# Mutating a minibinder against a DUF3293 domain-containing protein

The target is a DUF3293 domain-containing protein from Flavobacteriales.

Target sequence: MIPTTLLEAYKATCYEIIDPKVAIFIGQENEALQTFLKENEITNWCFITAWNPFSNALPTEENSALNESLRLDLKDYKILEAQGKDTIGNWPPEPSFFVANISEDQAIALGNKYQQNAIVYGTINETARLITLVPIAS

Starting binder: MSVEERIEKVRERFKENMREAIEKLNIPPELVEEVKEKGFNRMQIMSWEKGVALTKEEQFEVMKEAAEEVLKEREEQ

Co-folded model of the target and the binder:
């Protein structure tokens, strides 16, 4: 289950494409993101990582191997290096990928494969949303 | 090693540590699932607060605290 404290952290996270630098926040209007999507012909996208499956920190070497596996799973998509930056806790920046033109079903399948609590998904002209992959704790 | 094997090794390591804690703490069978849920949720929060992996000993202490909380709640009912 996802603890409420962690769910709030996920909602407050800055989901950042590293280059070009584009910051994404859940549920917020984002002109910079929409311009980036339009200029790059991106209709749907996700923000996803293989870092820390089960939301339990692992050694960096284990996490890096998982992210390289996720990169291989994404070989047929356009991806950009990204990171999740925790704004309310002490979590270090979490290496991630922005994935262009991926269906919601495919994004969910990958998040489940890598045992993530949640992923971020969006469509052009809409705000970014958090998709939880496990139940929220009461 | 495949991604599936890596994830399974992580899962099995976590399950084994929880099983060992349940045995060492002599948790009543009817409470095991509740203690596992609370312990797992506390581990996620502690890992997030610490910013690094919990050691096996830290995971045991979290399970102990979860068990104590469950037992205390039952005594108050």
């Amino acid at each position: 289950m996802i603890p409420t404290t962690l769910l709030e952290a996920y909602k407050a996270t800055c989901y950042e494409i590293i280059d070009p630098k584009v910051a994404i926040f859940i549920g917020q209007e984002n002109e910079a993101l929409q311009t980036f999507l339009k200029e790059n012909e991106i209709t749907n996208w996700c923000f996803i990582t293989a870092w820390n499956p089960f939301s339990n920190a692992l050694p960096t070497e284990e996490n890096s191997a998982l992210n390289e596996s996720l990169r291989l799973d994404l070989k047929d998509y356009k991806i950009l290096e990204a990171q999740g930056k925790d704004t309310i806790g002490n979590w270090p920046p979490e290496p991630s990928f922005f994935v262009a033109n991926i269906s919601e079903d495919q994004a969910i399948a990958l998040g489940n494969k890598y045992q993530q609590n949640a992923i971020v998904y969006g469509t052009i002209n809409e705000t970014a949303r958090l998709i939880t992959l496990v139940p929220i704790a009461s | 090693m495949s991604v599936e094997e890596r994830i399974e090794k992580v899962r099995e390591r976590f399950k084994e540590n929880m099983r060992e804690a349940i045995e060492k703490l002599n948790i009543p069978p009817e409470l095991v699932e509740e203690v596992k849920e609370k312990g797992f949720n506390r581990m996620q929060i502690m890992s997030w607060e610490k910013g690094v992996a919990l050691t096996k000993e830290e995971q045991f202490e979290v399970m102990k605290e979860a068990a104590e909380e469950v037992l205390k709640e039952r005594e108050e009912q």

All structures and changes in binding described here are computed predictions, and none has been checked by experiment.

## Phe14Tyr/Asn41Met

In the starting binder, our first reference, Phe14 on helix 1 touches target Asn56, and Asn41 on helix 2 touches target Pro3. The mutant ranks better and becomes the reference.

Tyr14 keeps target Asn56 and also reaches Phe54. Met41 stays against target Pro3, whose nonpolar ring plausibly suits methionine better than an amide. Either mutation could account for the gain.

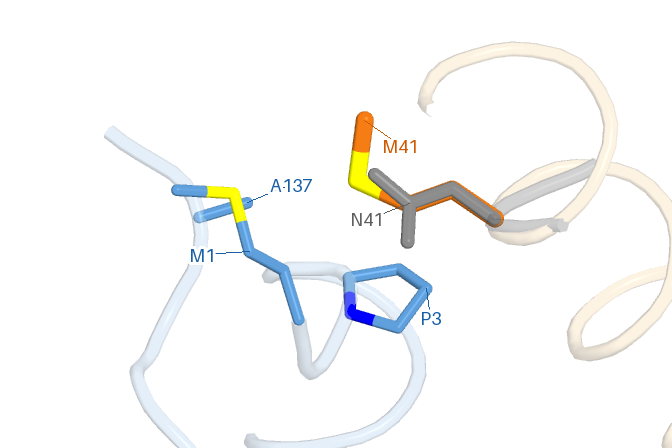
Asn41Met near target Met1, Pro3 and Ala137, with the old side chain gray, the new one orange and target residues blue. Only one of the repeated predictions is pictured each time, with dashes for its possible hydrogen bonds; a bond that most other predictions lack is treated as absent in the text.

## Ile7Leu/Arg11Phe

On helix 1, Ile7 sits among target Pro53, Phe54, Leu66, Tyr114 and Gln115, while Arg11 lies against target Phe54 and hydrogen-bonds to Gln115. Predicted affinity decreases, so the reference stands.

Leu7 loses target Phe54. Phe11 touches target Pro53, Phe54 and Gln115 but cannot supply arginine's hydrogen bond. Both altered shape and lost polarity may contribute.

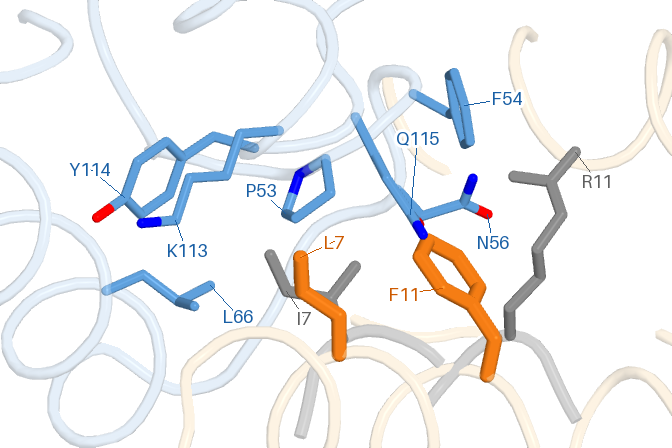
Ile7Leu/Arg11Phe with target Pro53, Phe54, Leu66, Tyr114 and Gln115.

## Ser47Pro

Ser47, on helix 2, hydrogen-bonds to the backbone of target Ala57. The mutant ranks far worse and is dropped.

No reliable complex is predicted, so any explanation rests on general chemistry. Proline has neither serine's hydroxyl nor a backbone NH, and probably removes the bond to the target while distorting the helix.

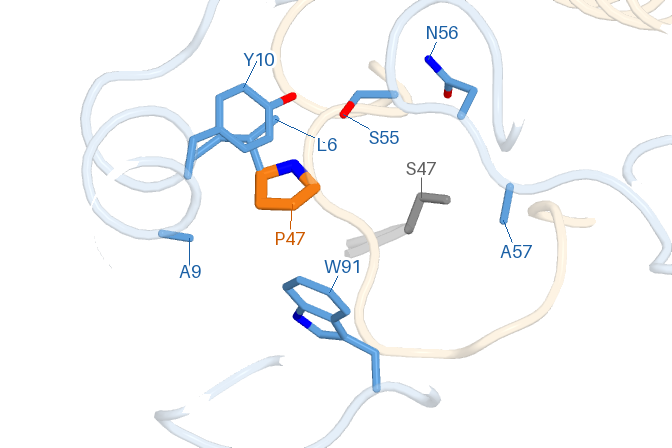
Ser47Pro overlaid on the reference pose, near target Ser55, Asn56 and Ala57.

## Ala53Pro

Ala53 lies in a binder loop and touches target Leu58. This mutant is expected to be a stronger binder, and the mutation is kept.

Binder Pro53 meets both Leu58 and Pro59 of the target. Elsewhere, binder Glu8 gains a hydrogen bond to target Gln115, and binder Ser47 reaches target Asn56. Here proline likely adds nonpolar surface and steadies the loop, a reminder that its effect depends on the local backbone.

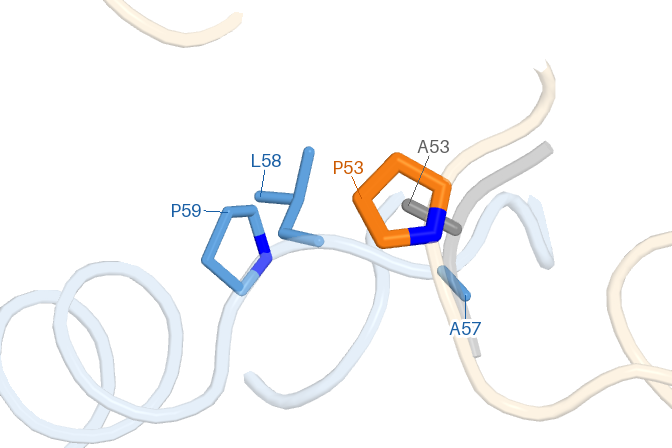
Ala53Pro beside target Ala57, Leu58 and Pro59.

## Pro53Trp

The binder's new Pro53, resting against target Leu58 and Pro59, now becomes tryptophan. Predicted affinity decreases sharply, and proline stays.

The mutant cannot be placed on the target with confidence. The large indole may not fit this site, and the loop would also lose proline's rigidity.

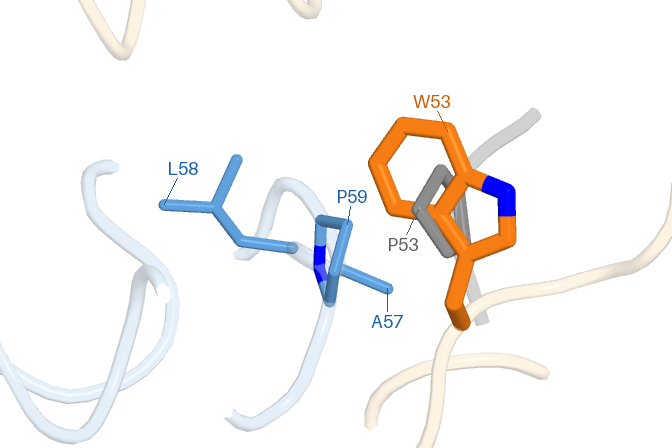
Pro53Trp beside target Ala57, Leu58 and Pro59.

## Ile7Leu

Binder Ile7, touching target Pro53, Phe54, Leu66, Tyr114 and Gln115, changes on its own. The mutant ranks far worse and is set aside.

Leu7 retains all these neighbors except Phe54. Binder Glu4 loses target Lys113 and binder Glu8 loses its bond to Gln115, although the binder's Arg6 and Arg13 gain contacts. Since leucine and isoleucine are the same size, the position of the branch probably matters.

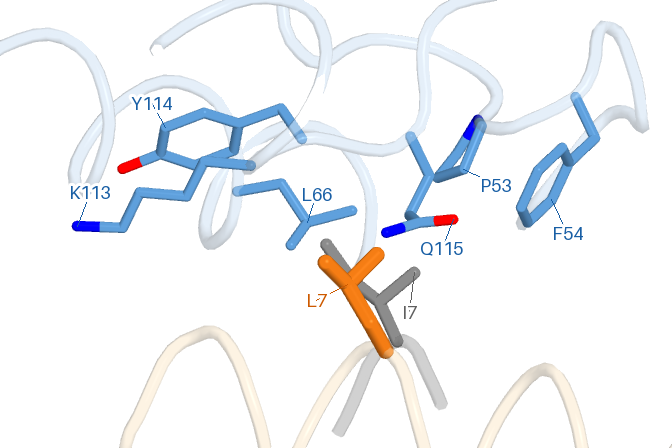
Ile7Leu among target Pro53, Phe54, Leu66, Tyr114 and Gln115.

## Arg11Tyr/Gln44Arg

Binder Arg11 contacts target Phe54 and Gln115. Gln44, on helix 2, touches target Pro3 and Ser55 and hydrogen-bonds to Asn117 and the Met1 backbone. A much weaker binder is expected, and neither mutation is kept.

There is no dependable pose to inspect. Arginine may be too long for glutamine's bonding geometry, and tyrosine may miss target Gln115, but the effects cannot be separated.

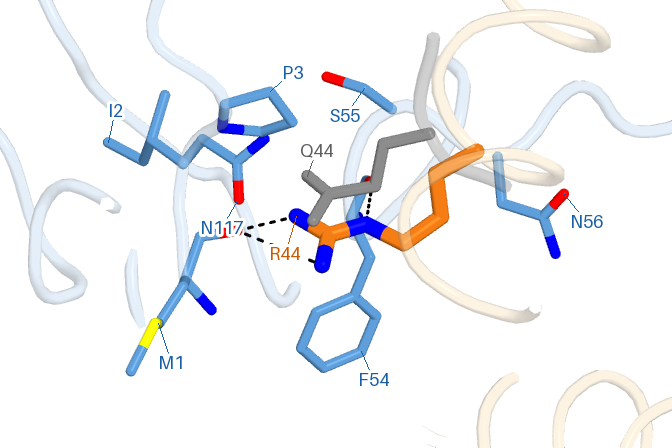
Gln44Arg near target Met1, Pro3, Ser55 and Asn117.

## Val10Ile/Ile45Val

Val10 on helix 1 touches target Phe54, and Ile45 on helix 2 touches target Pro3. Predicted affinity increases, and both mutations enter the reference.

Ile10 spans target Phe54 and Leu58, while the smaller Val45 still reaches Pro3. Binder Val3 gains target Ser69, and binder Ile7 loses Phe54. Fuller coverage of a hydrophobic patch is a plausible reason, though neither mutation is tested alone.

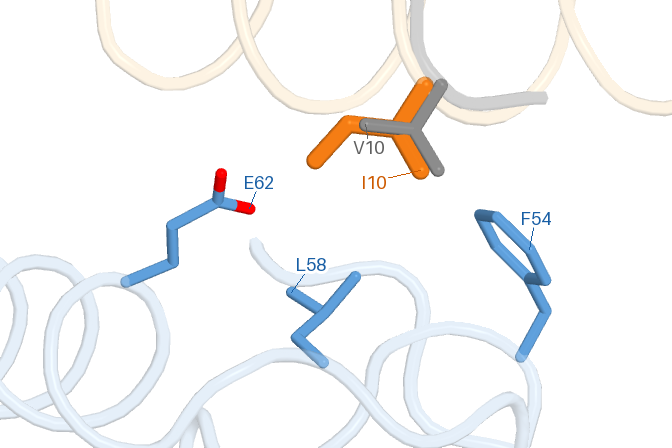
Val10Ile with target Phe54, Leu58 and Glu62.

## Arg6Leu/Phe40Trp

Arg6 on helix 1 only grazes target Ala65 and Leu66, while Phe40 on helix 2 rests against target Phe54. The pair ranks worse and is discarded.

Binder Leu6 engages target Leu66, and Trp40 touches target Phe54 and Asn56. However, binder Glu4, Ile7 and Glu8 lose target Lys113, Pro53 and Gln115, respectively. Helix 1 may shift at a cost that outweighs the local gains.

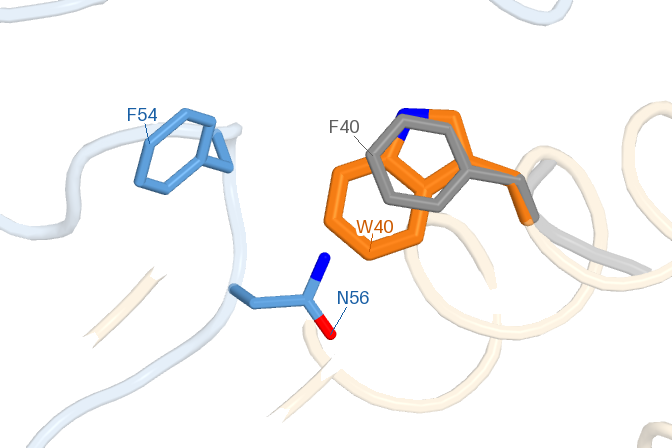
Phe40Trp beside target Phe54 and Asn56.

## Ile7Trp

In the current reference, Ile7 nestles among target Pro53, Leu66, Tyr114 and Gln115. With tryptophan there, predicted affinity decreases greatly, so isoleucine remains.

The modelled complex is too uncertain to assign contacts. A site that accommodates isoleucine likely has too little room for a rigid double ring.

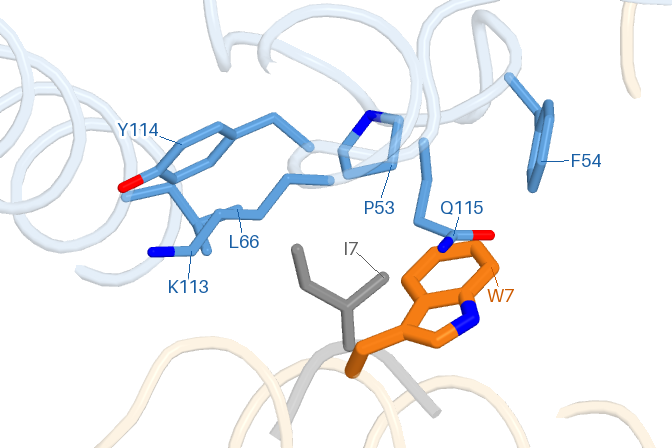
Ile7Trp among target Pro53, Leu66, Tyr114 and Gln115.

## Tyr14His/Gln44Leu

Binder Tyr14 covers target Phe54 and Asn56, and binder Gln44 hydrogen-bonds to target Met1 and Asn117. The mutant ranks far worse, leaving the reference unchanged.

No trustworthy arrangement emerges. Leucine cannot form glutamine's side-chain hydrogen bonds, and histidine offers a smaller, more polar ring. Both mutants that replace Gln44 fare badly, which suggests that it matters, but each carries a second mutation.

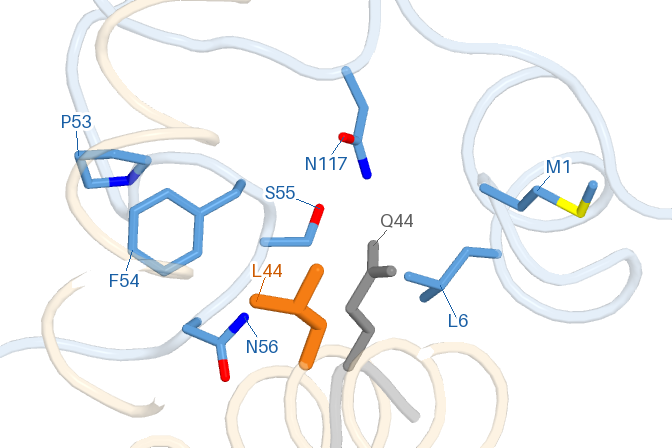
Gln44Leu overlaid on the reference pose, near target Met1, Ser55 and Asn117.

## Ile7Leu/Arg11Phe with Ile10, Val45 and Pro53

This pair returns on the updated reference, where Ile7 touches target Pro53, Leu66, Tyr114 and Gln115, and Arg11 meets target Phe54 and Gln115. It is expected to be a far weaker binder and is not retained.

Leu7 keeps the same neighbors, while Phe11 adds target Pro53 but forfeits the hydrogen bond to Gln115. Binder Glu8 also loses its bond to Gln115, and binder Glu4 its salt bridge to target Lys113. Extra nonpolar contact apparently does not replace these polar links.

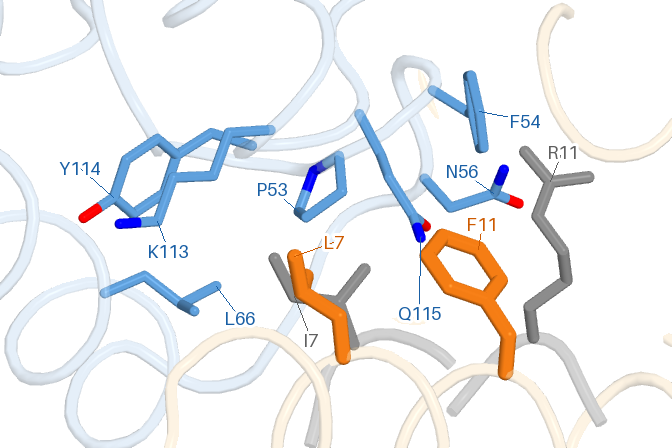
Ile7Leu/Arg11Phe with target Pro53, Phe54, Lys113 and Gln115.

## Phe40Trp

Binder Phe40, which leans on target Phe54, now changes alone. Predicted affinity is about the same, and the reference keeps phenylalanine.

Trp40 still touches Phe54, so the larger ring seems tolerated without adding much. This points to Arg6Leu, alone or in combination, as the source of the penalty in Arg6Leu/Phe40Trp.

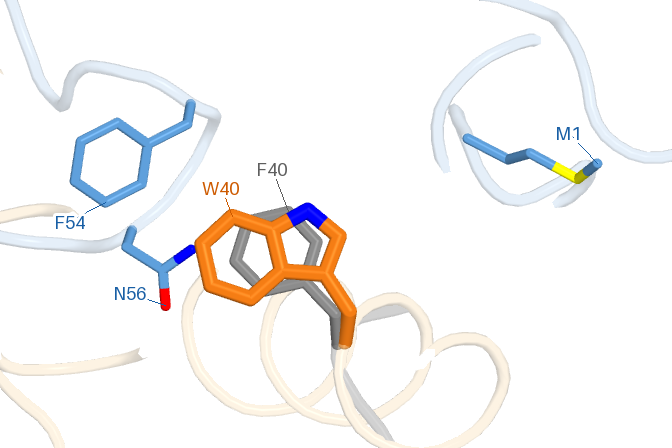
Phe40Trp near target Met1, Phe54 and Asn56.

## Ile7Leu with Ile10, Val45 and Pro53

Leucine again replaces binder Ile7 amid target Pro53, Leu66, Tyr114 and Gln115, with binder Arg11 intact. The mutant ranks worse and is dropped.

Leu7 no longer reaches target Gln115, and binder Glu8 loses its hydrogen bond there. The lost contacts vary among the Leu7 mutants, but all rank worse, suggesting that isoleucine's shape seats the helix better. The larger penalty for Ile7Leu/Arg11Phe on this same reference implies a further cost from Arg11Phe.

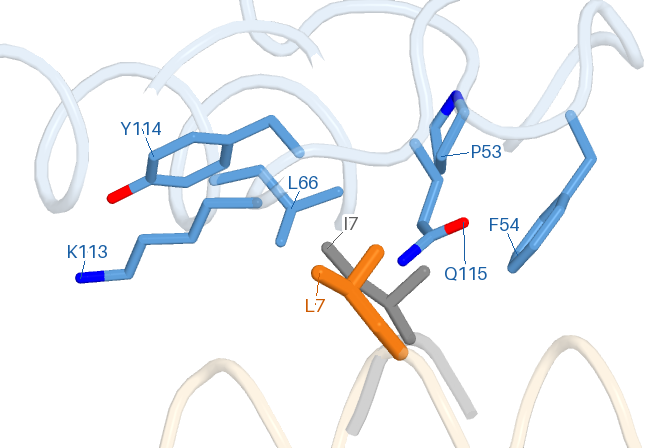
Ile7Leu beside target Pro53, Leu66, Tyr114 and Gln115.

## Val52Ala

Val52, in the binder loop, just brushes target Ala57. Predicted affinity decreases, so valine is retained.

Ala52 makes similarly faint contact, which does not explain the result. Farther away, binder Ile7 loses target Pro53 and binder Glu8 loses Gln115, while binder Arg13 gains a salt bridge to target Glu62. Valine may act indirectly by supporting the loop.

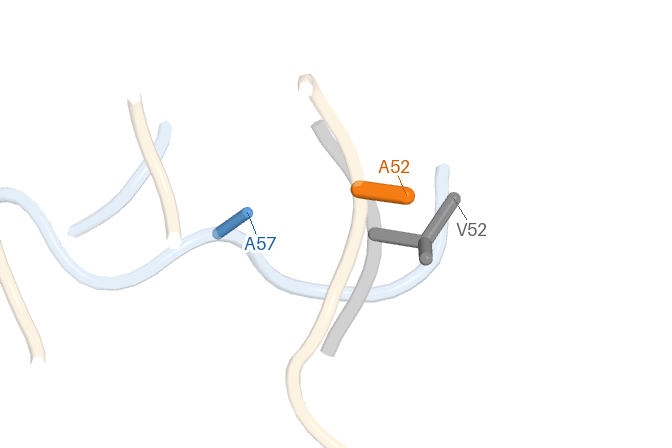
Val52Ala next to target Ala57.

## Arg11Ser/Phe40Leu

Binder Arg11 and Phe40 both touch target Phe54, and Arg11 also hydrogen-bonds to target Gln115. The result ranks far worse and is not carried forward.

Ser11 still touches Phe54 but lacks the hydrogen bond, and Leu40 makes no lasting contact. Binder Tyr14 also loses Phe54, and binder Glu8 loses Gln115. Shrinking both side chains probably leaves this part of the target poorly covered, though their shares are unknown.

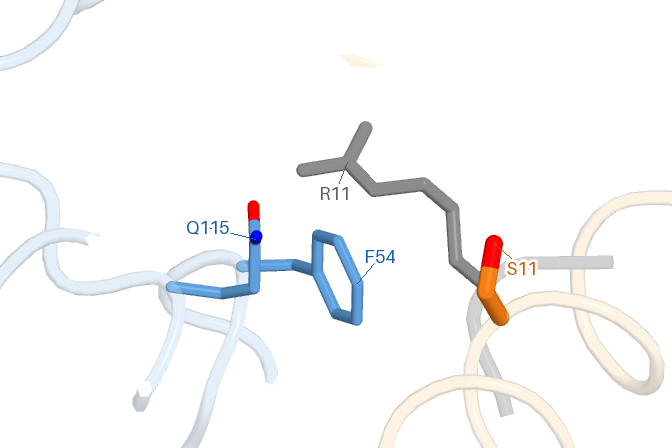
Arg11Ser with target Phe54 and Gln115.

## Phe40His/Trp48Met

On helix 2, Phe40 meets target Phe54, and Trp48 lies against target Thr5, Leu6, Ala9 and Trp91. The mutant ranks about level with the reference, which stays in place.

His40 only skims target Met1, Phe54 and Asn56. Met48 keeps target Leu6 and Trp91 and trades Thr5 and Ala9 for Asn52 and Ser55. Flexible methionine may be an adequate nonpolar substitute, or the two mutations may offset each other.

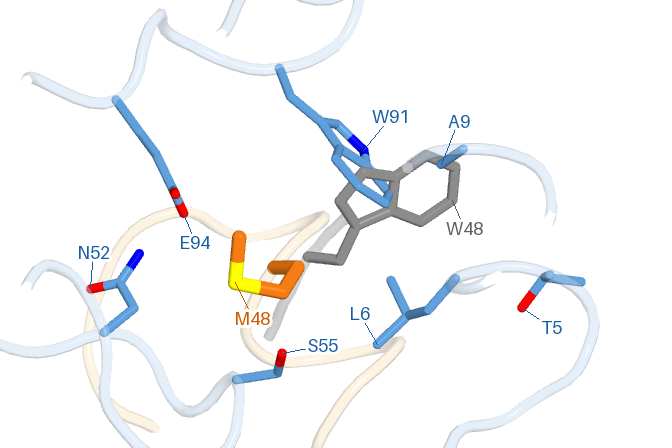
Trp48Met among target Thr5, Leu6, Ala9, Asn52, Ser55 and Trp91.

## Glu76Ala

Glu76, on helix 3, has no persistent contact with the target. Predicted affinity is essentially unchanged, and the mutation is not adopted.

Ala76 does not engage the target either, which probably explains why removing the charge matters so little.

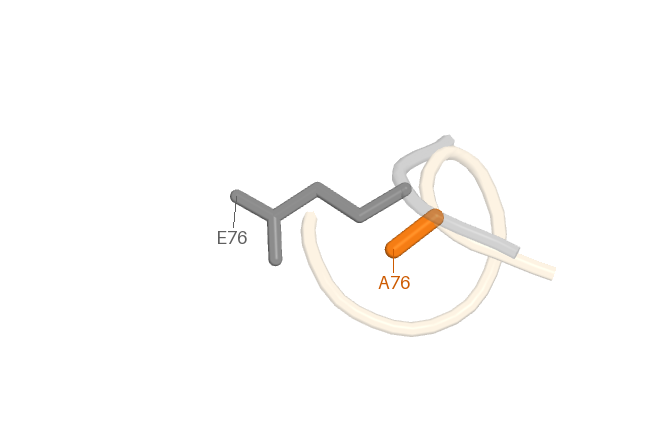
Glu76Ala, with no target residue close enough to draw.

## Val3Leu

Near the start of helix 1, Val3 touches target Ser69 and Tyr114. The mutant is expected to be a much weaker binder, and valine stays.

Its position on the target cannot be predicted reliably. The longer leucine may crowd these residues and push the end of the helix away.

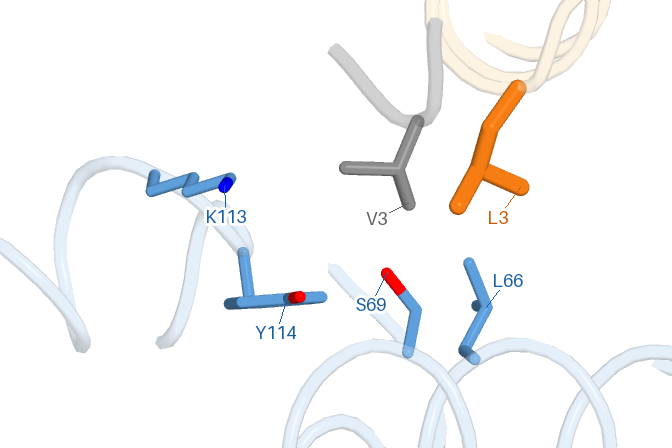
Val3Leu overlaid on the reference pose, near target Leu66, Ser69, Lys113 and Tyr114.

## The final design: Val10Ile/Phe14Tyr/Asn41Met/Ile45Val/Ala53Pro

The best design carries these five mutations. It ranks far better than the starting binder, and its interface is predicted with confidence.

Final binder: MSVEERIEKIRERYKENMREAIEKLNIPPELVEEVKEKGFMRMQVMSWEKGVPLTKEEQFEVMKEAAEEVLKEREEQ

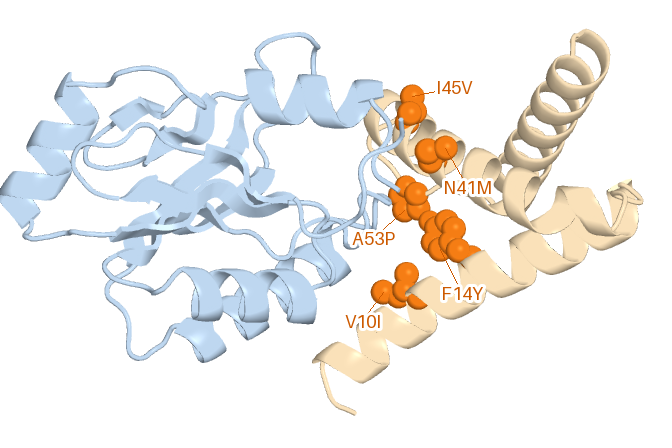
The final complex, with the target pale blue, the binder pale orange and side chains that differ from the start as orange spheres.

## What the predictions favor for this target

On helix 1, the predictions favor compact, beta-branched side chains: Val3 against target Ser69 and Tyr114, Ile7 among target Pro53, Leu66, Tyr114 and Gln115, and Ile10 across target Phe54 and Leu58. Aromatic Tyr14 covers target Phe54 and Asn56. Polar links flank this surface, with binder Arg11 and Glu8 bonding to target Gln115 and binder Glu4 pairing with target Lys113.

On helix 2, they favor hydrogen-bonding side chains, Gln44 toward target Met1 and Asn117 and Ser47 toward the backbone of target Ala57, with nonpolar Met41 and Val45 around target Pro3. The support for binder Ile10, Tyr14, Met41, Gln44 and Val45 comes only from paired mutations. Binder positions 40 and 48 appear more permissive, taking an aromatic ring near target Phe54 and a sizable nonpolar group near target Leu6 and Trp91. The preferred binder loop has Val52 and Pro53, the latter against target Ala57, Leu58 and Pro59.

The predictions disfavor leucine at binder positions 3 and 7, tryptophan at 7 and 53, proline at 47, alanine at 52, and probably leucine at 6. They also disfavor every tested mutant that replaces the hydrogen-bonding side chain of Arg11 or Gln44.